Designing a minibinder for acyl-CoA thioester hydrolase YbgC

The target is the bacterial acyl-CoA thioester hydrolase YbgC: MKPKPFKPETDNNNENYVRDKTTGLIWHRCQYRTLYADTDRSEVVYHSNYLRYFEFGRTSLMRDLAYPYKEIEAGGYVYPVFDLGISFYQPLYYDDVMYIHTRPAHLERVRLRFDYVITHAENDHLICTGFTKHCAMNLNGTPVAVDTKTVQLWKSFPQ

The starting minibinder is: MKFNLRIRLRRNSSGEFEAVVEVNGDVFIFPLPGRKNFDLFDYEKDFIRYADRAFDLLRRRRR

Modelled complex:
Amino acid sequence: MKPKPFKPETDNNNENYVRDKTTGLIWHRCQYRTLYADTDRSEVVYHSNYLRYFEFGRTSLMRDLAYPYKEIEAGGYVYPVFDLGISFYQPLYYDDVMYIHTRPAHLERVRLRFDYVITHAENDHLICTGFTKHCAMNLNGTPVAVDTKTVQLWKSFPQ
Amino acid sequence: MKFNLRIRLRRNSSGEFEAVVEVNGDVFIFPLPGRKNFDLFDYEKDFIRYADRAFDLLRRRRR
């Protein structure tokens, strides 16, 4: 199934957020320049490294929401990924710059989801889309309800 | 669309975790013996490693 077009427009007041004209949804945006270490012999980014780019995106989002992962963990919560998906459309190469767009998505009592869209920063070509699903756990590895501040952030994130 | 990657965890019959990796409908299962809790591992490194292994195995299958 083809993805919907992604047509981000920046807000002159805040470069960390864009609105996708196709859906009207707001996405957090951060930037990453690929390293030689990210690439194979043909200078193409290894597909598995996009998981690292998703992590960079969601940790940056949570930091910008003033609830960084280290604070979440200090509060006794961990959010391991138990399910993820990625649809790949075009490769990235060594020294390319990407925009990583991340937004909070579906929320359940003990689970949450992030959605991702990666574009090439120079030409806005769609590189990949994806999601990660996380289970809320205490430090002993027992499932618990999603922490209250995370619930508030999911519910208040602009649409 | 060139291809899709899906990774999910599941429990086997002994209660241990397995990683189920799917690339465009090709399914690879990687056992995680002795694993019954998420917090025993670096979650991101595990999924990166599983993705790499699946891509390697896919090259072998497509000869």

Every structure and binding effect here is predicted by computer rather than measured.

In round one, would the binder mutation D52→L be a gain or a loss for binding? Prediction: a loss. From the binder's helix, D52 hydrogen-bonds to target S48, whereas leucine merely rests against that serine. The polar bond seems worth keeping, and the starting design remains the parent sequence.

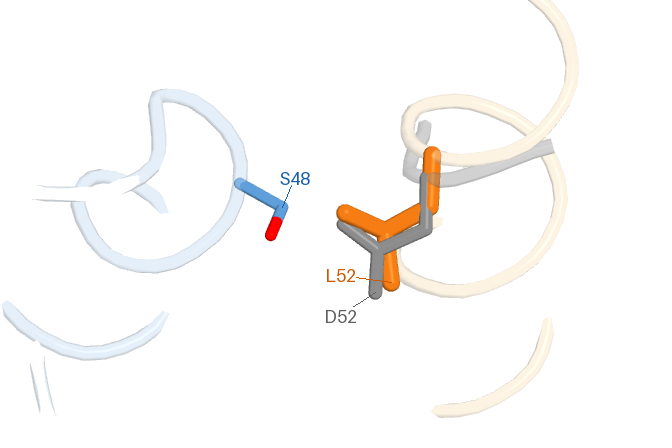
D52→L beside target S48, with the old side chain gray, the new one orange and the target blue. Only one of the repeated predictions is pictured each time, with dashes for its possible hydrogen bonds; only those that persist from model to model count as bonds in the text.

Is the variant with M1→W, L5→T, R6→W and D39→Y predicted to strengthen or weaken binding? Prediction: to weaken it greatly. In the parent's strand, L5 lies against target I86 and R6 forms a salt bridge with target D83; loop residues M1 and D39 only graze the target. The variant cannot be placed reliably, so its contacts offer no explanation, and it is dropped.

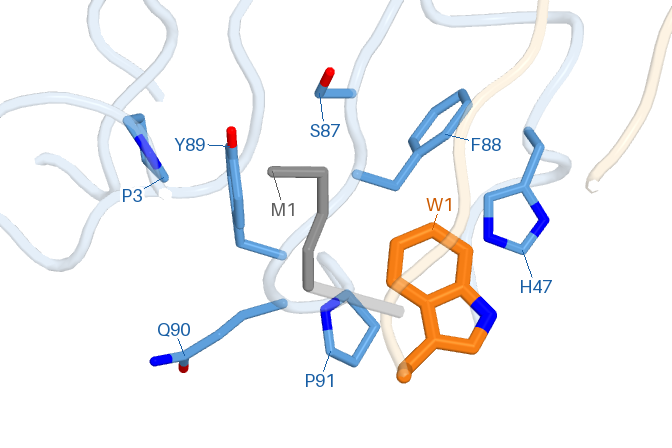
M1→W, overlaid on the parent's pose, near target H47, F88 and Y89.

How do N4→D, F41→L, F47→K and A54→G alter the interaction? Prediction: it is diminished, so the parent stands. Binder position 4 still hydrogen-bonds to target S87, and positions 41 and 54 make no lasting contact either way. On the helix, F47 covers target V81, F82 and L84, while lysine keeps only L84 and brings a positive charge near target R58. That mismatch may contribute, as may glycine loosening the helix.

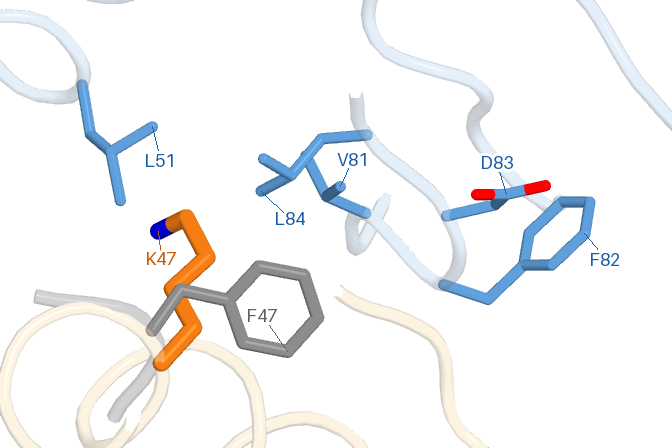
F47→K among target L51, V81, F82 and L84.

Could F3→M weaken the interaction? Prediction: unlikely; it should strengthen it. Both strand residues nestle against target H47 and F88 and share a backbone hydrogen bond with F88, while binder N4 loses its packing against target S87. Flexible methionine may fit more comfortably, but the contacts do not explain the gain. M3 joins the parent sequence.

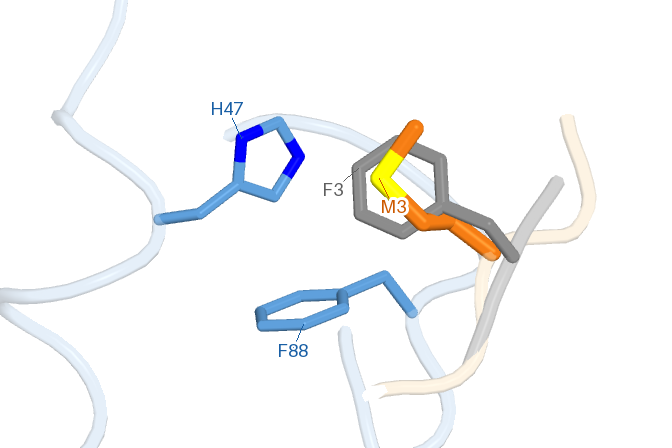
F3→M beside target H47 and F88.

Can you tell me whether I7→M, F38→L, F47→R and F55→G together improve or worsen binding? Prediction: they worsen it sharply, and none is kept. Binder position 7 retains its hold on target L84, but loop position 38 gives up target P80, F82 and C135, keeping M137. On the helix, R47 adds contact with target L51 but approaches the like-charged R58, and G55 abandons target H47. Lost aromatic surface and charge repulsion are plausible causes, though inseparable here.

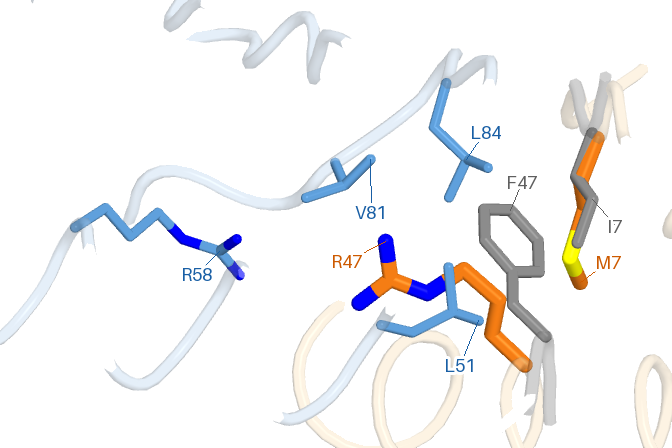
F47→R and I7→M near target L51, R58, V81 and L84.

Would you expect R8→Y, F41→H and A51→Q to destabilise the complex? Prediction: yes, it is likely destabilised. Strand position 8 still leans on target D83, loop residue H41 settles against target V78, and helix residue Q51 keeps target S48 while bonding to the backbone of H47. These added contacts leave the loss unexplained, and the parent stays.

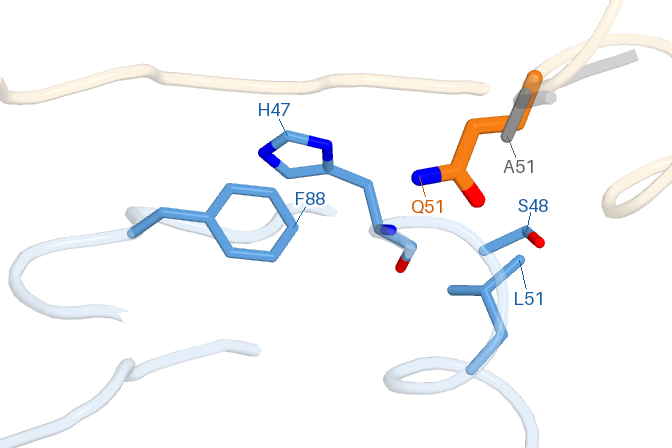
A51→Q near target H47, S48, L51 and F88.

Would L40→Y be a gain or a loss for binding? Prediction: neither one. Neither side chain in this binder loop engages the target steadily, which may explain the indifference. Binder K2 loses its hydrogen bond to the backbone of target M1 at no evident cost. The parent keeps L40.

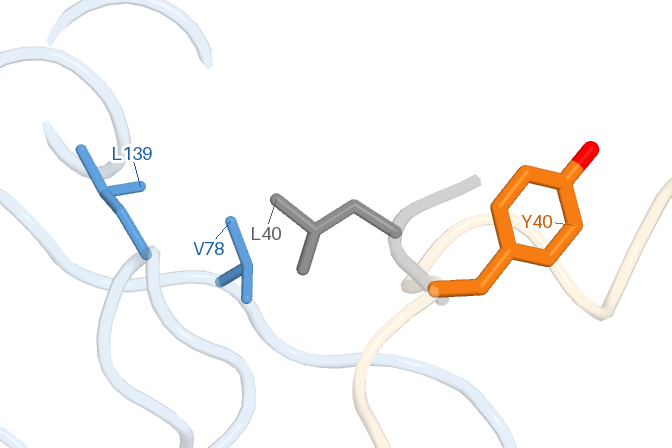
L40→Y near target V78 and L139.

Is K2→R predicted to strengthen or weaken binding? Prediction: neither; it stays about the same. Both positively charged loop residues hydrogen-bond to the backbone of target M1, although only lysine also packs against it. This round leaves the parent sequence unchanged.

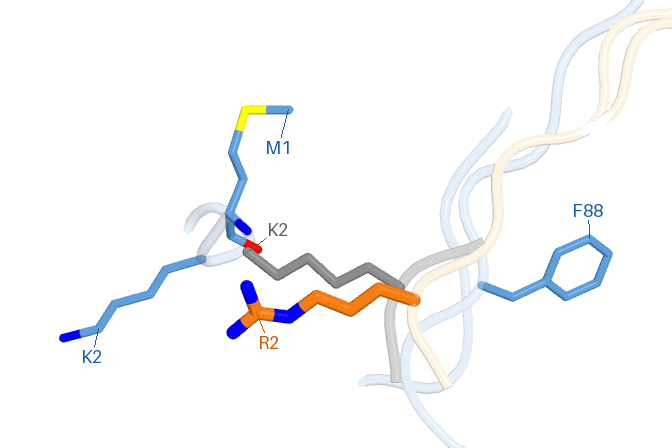
K2→R near target M1, K2 and F88.

How does combining K2→R, F38→L and D42→N alter the interaction? Prediction: it is enhanced, and all three mutations carry forward. Binder position 2 moves from target M1 to Y89, L38 keeps target P80 and M137 but releases F82 and C135, and position 42 still has no steady partner. Binder A51 loosens from target S48, while L40 now meets target L139 and G141, and F41 meets target V78. Perhaps the loop as a whole sits better.

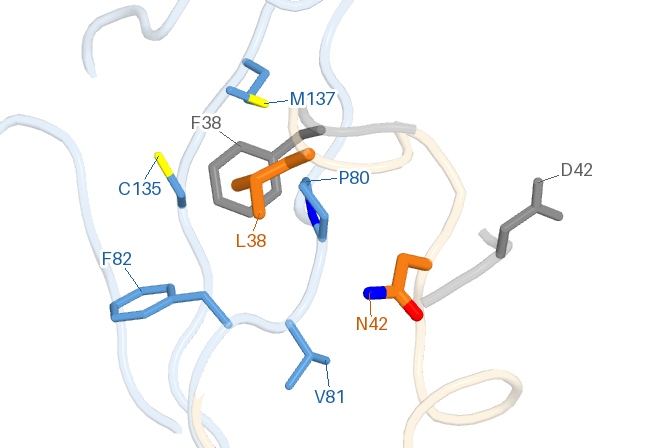
F38→L and D42→N with target P80, F82, C135 and M137.

Could R2→K, N4→L, A51→T and D52→L weaken the interaction? Prediction: yes, they likely weaken it, and the parent stays. Binder K2 remains against target Y89 and T51 sits closer to target S48, but the leucines replace hydrogen bonds to target S87 and S48 with simple packing. Binder L40 also loses contacts. The result agrees with round one, although D52→L need not be the only cause.

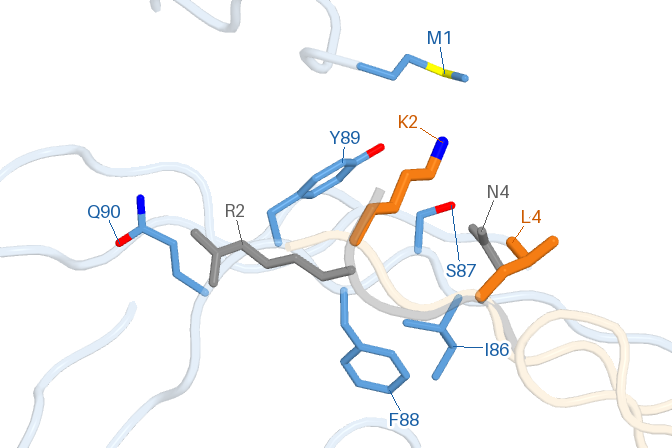
R2→K and N4→L near target S87, F88 and Y89.

Does R2→K alone improve or worsen binding? Prediction: neither; it looks neutral, so R2 stays. Arginine rests on target Y89, whereas lysine only brushes F88 and Y89. That contact appears dispensable, suggesting that the earlier gain comes from F38→L, D42→N or both.

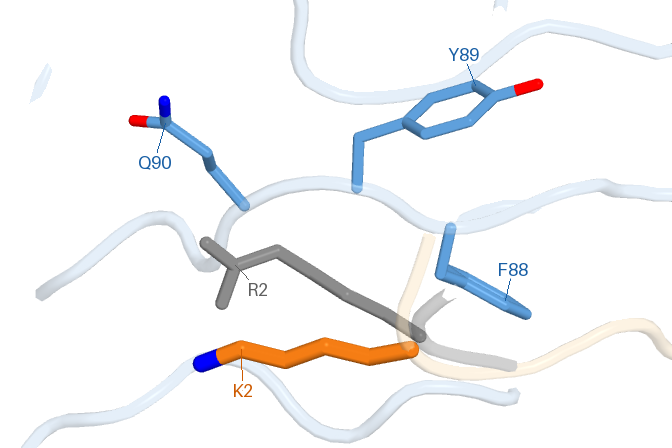
R2→K beside target F88, Y89 and Q90.

Would you expect L9→I, D39→A, E44→T and Y50→F to destabilise the complex? Prediction: no, it is likely stabilised, and all four enter the parent sequence. Binder position 9 keeps its pairing with target F82, position 39 stays peripheral, and position 50 has no steady contact. On the helix, E44 forms a salt bridge with target R58 but sits near the negative E55; threonine gives up the bridge and hydrogen-bonds to E55. Relieving that repulsion may help, but so may new contacts from binder N37, L38 and Y43 to target G141, F82 and L51, respectively.

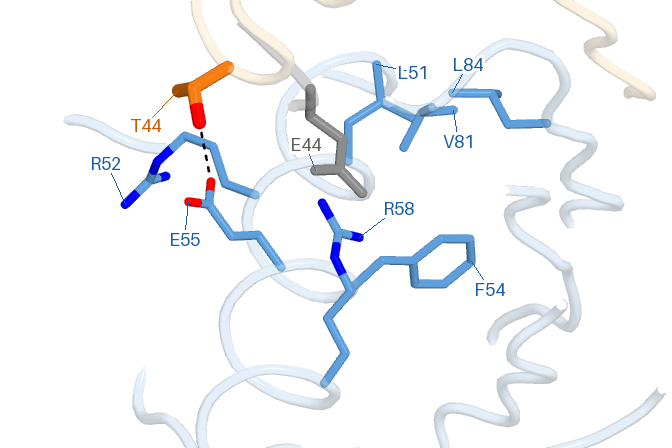
E44→T among target L51, E55, R58 and V81.

Would R2→F, R6→Y, I9→W and D52→S be a gain or a loss? Prediction: a large loss, so the parent stands. Binder F2 keeps target Y89, W9 keeps target F82, and S52 still bonds to target S48, each adding contacts. However, Y6 forfeits the salt bridge with target D83, and the binder loop loses packing against target P80, F82 and G141. Either could matter, with bulky W9 perhaps displacing the loop.

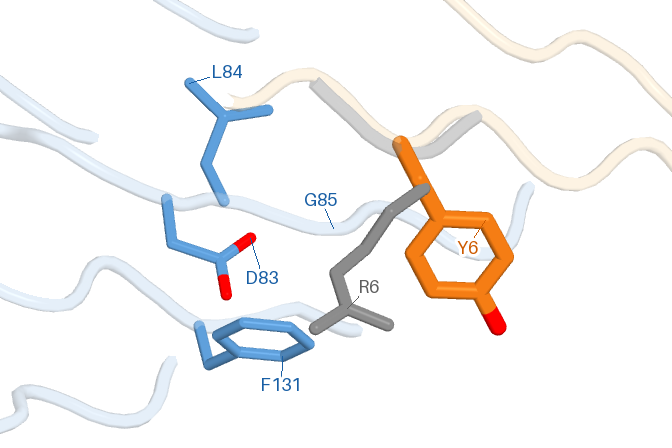
R6→Y near target D83, G85 and F131.

Is I48→V predicted to strengthen or weaken binding? Prediction: neither; it is about the same. Valine reaches target L51 and R52 from the helix just as isoleucine does, so a smaller branched side chain seems sufficient. The parent retains I48.

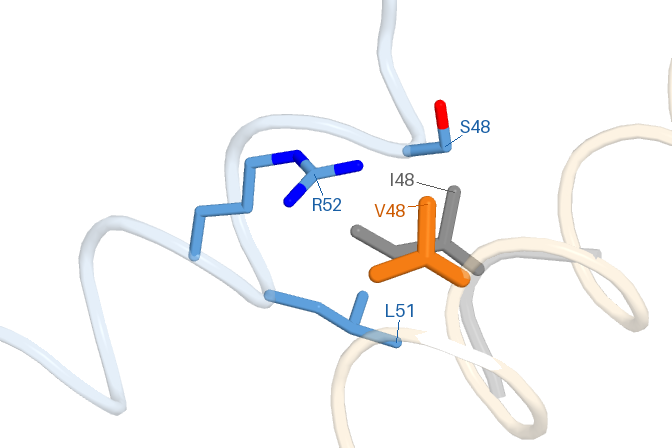
I48→V beside target S48, L51 and R52.

How do I7→E, N37→H and T44→R alter the interaction? Prediction: it is diminished, and the mutations are set aside. Binder E7 preserves strand pairing but puts a charge against hydrophobic target L84, and R44 trades the bond to target E55 for contact with P80. H37 spreads over target M137 and G141 through P143, while binder L38 loses target P80, F82 and M137. The new contacts apparently fail to compensate.

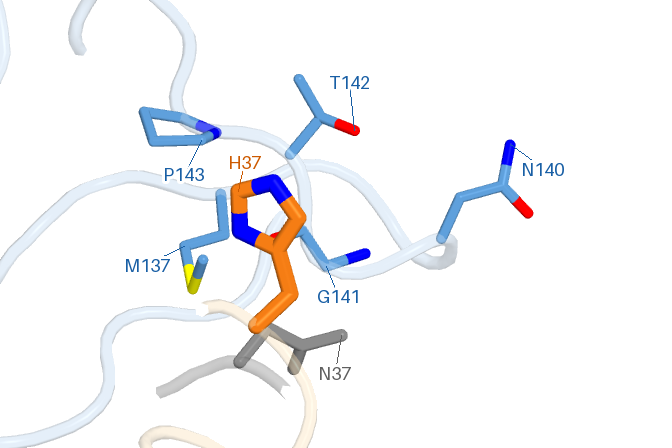
N37→H near target M137, G141, T142 and P143.

Could I48→W weaken the interaction? Prediction: yes, it likely does, so I48 stays. Tryptophan keeps target R52 and bonds to the backbone of target S48, but leaves L51, while binder F55 loses touch with S48. Since valine is tolerated, the large ring is probably a poor fit.

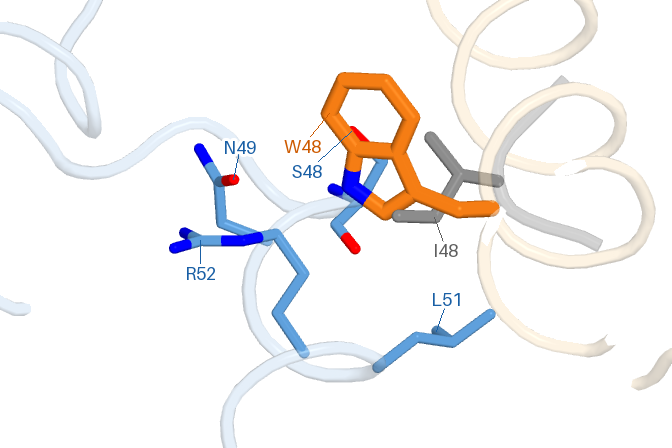
I48→W among target S48, N49, L51 and R52.

The best design carries K2→R, F3→M, L9→I, F38→L, D39→A, D42→N, E44→T and Y50→F, has a confidently modelled interface, and is predicted to bind far better than the start: MRMNLRIRIRRNSSGEFEAVVEVNGDVFIFPLPGRKNLALFNYTKDFIRFADRAFDLLRRRRR

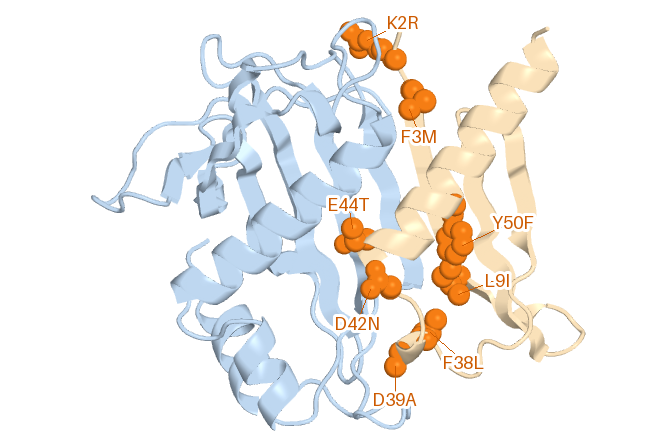
The final complex, with the target pale blue, the binder pale orange and the mutated side chains as orange spheres.

What, then, does YbgC want from a binder? The predictions favor a strand whose positions 3, 5, 7 and 9 pair with the backbone of target F88, I86, L84 and F82. These positions carry hydrophobic side chains, with methionine preferred over phenylalanine at 3. Between them, the best design retains N4 to hydrogen-bond with target S87 and R6 to form a salt bridge with target D83.

On the binder's helix, the predictions favor a compact branched residue at 48 against target L51 and R52, and aspartate over leucine at 52 beside target S48. Less certainly, because the mutations come in groups, they favor phenylalanine at 47 and 55, a small neutral polar residue at 44 facing target E55, and a hydrophobic loop residue at 38 against target P80 and M137. They discourage tryptophan at 48 and, more tentatively, charges against target V81 and L84 or aromatic replacements for binder R6. Extra contacts alone are no promise of better predicted binding.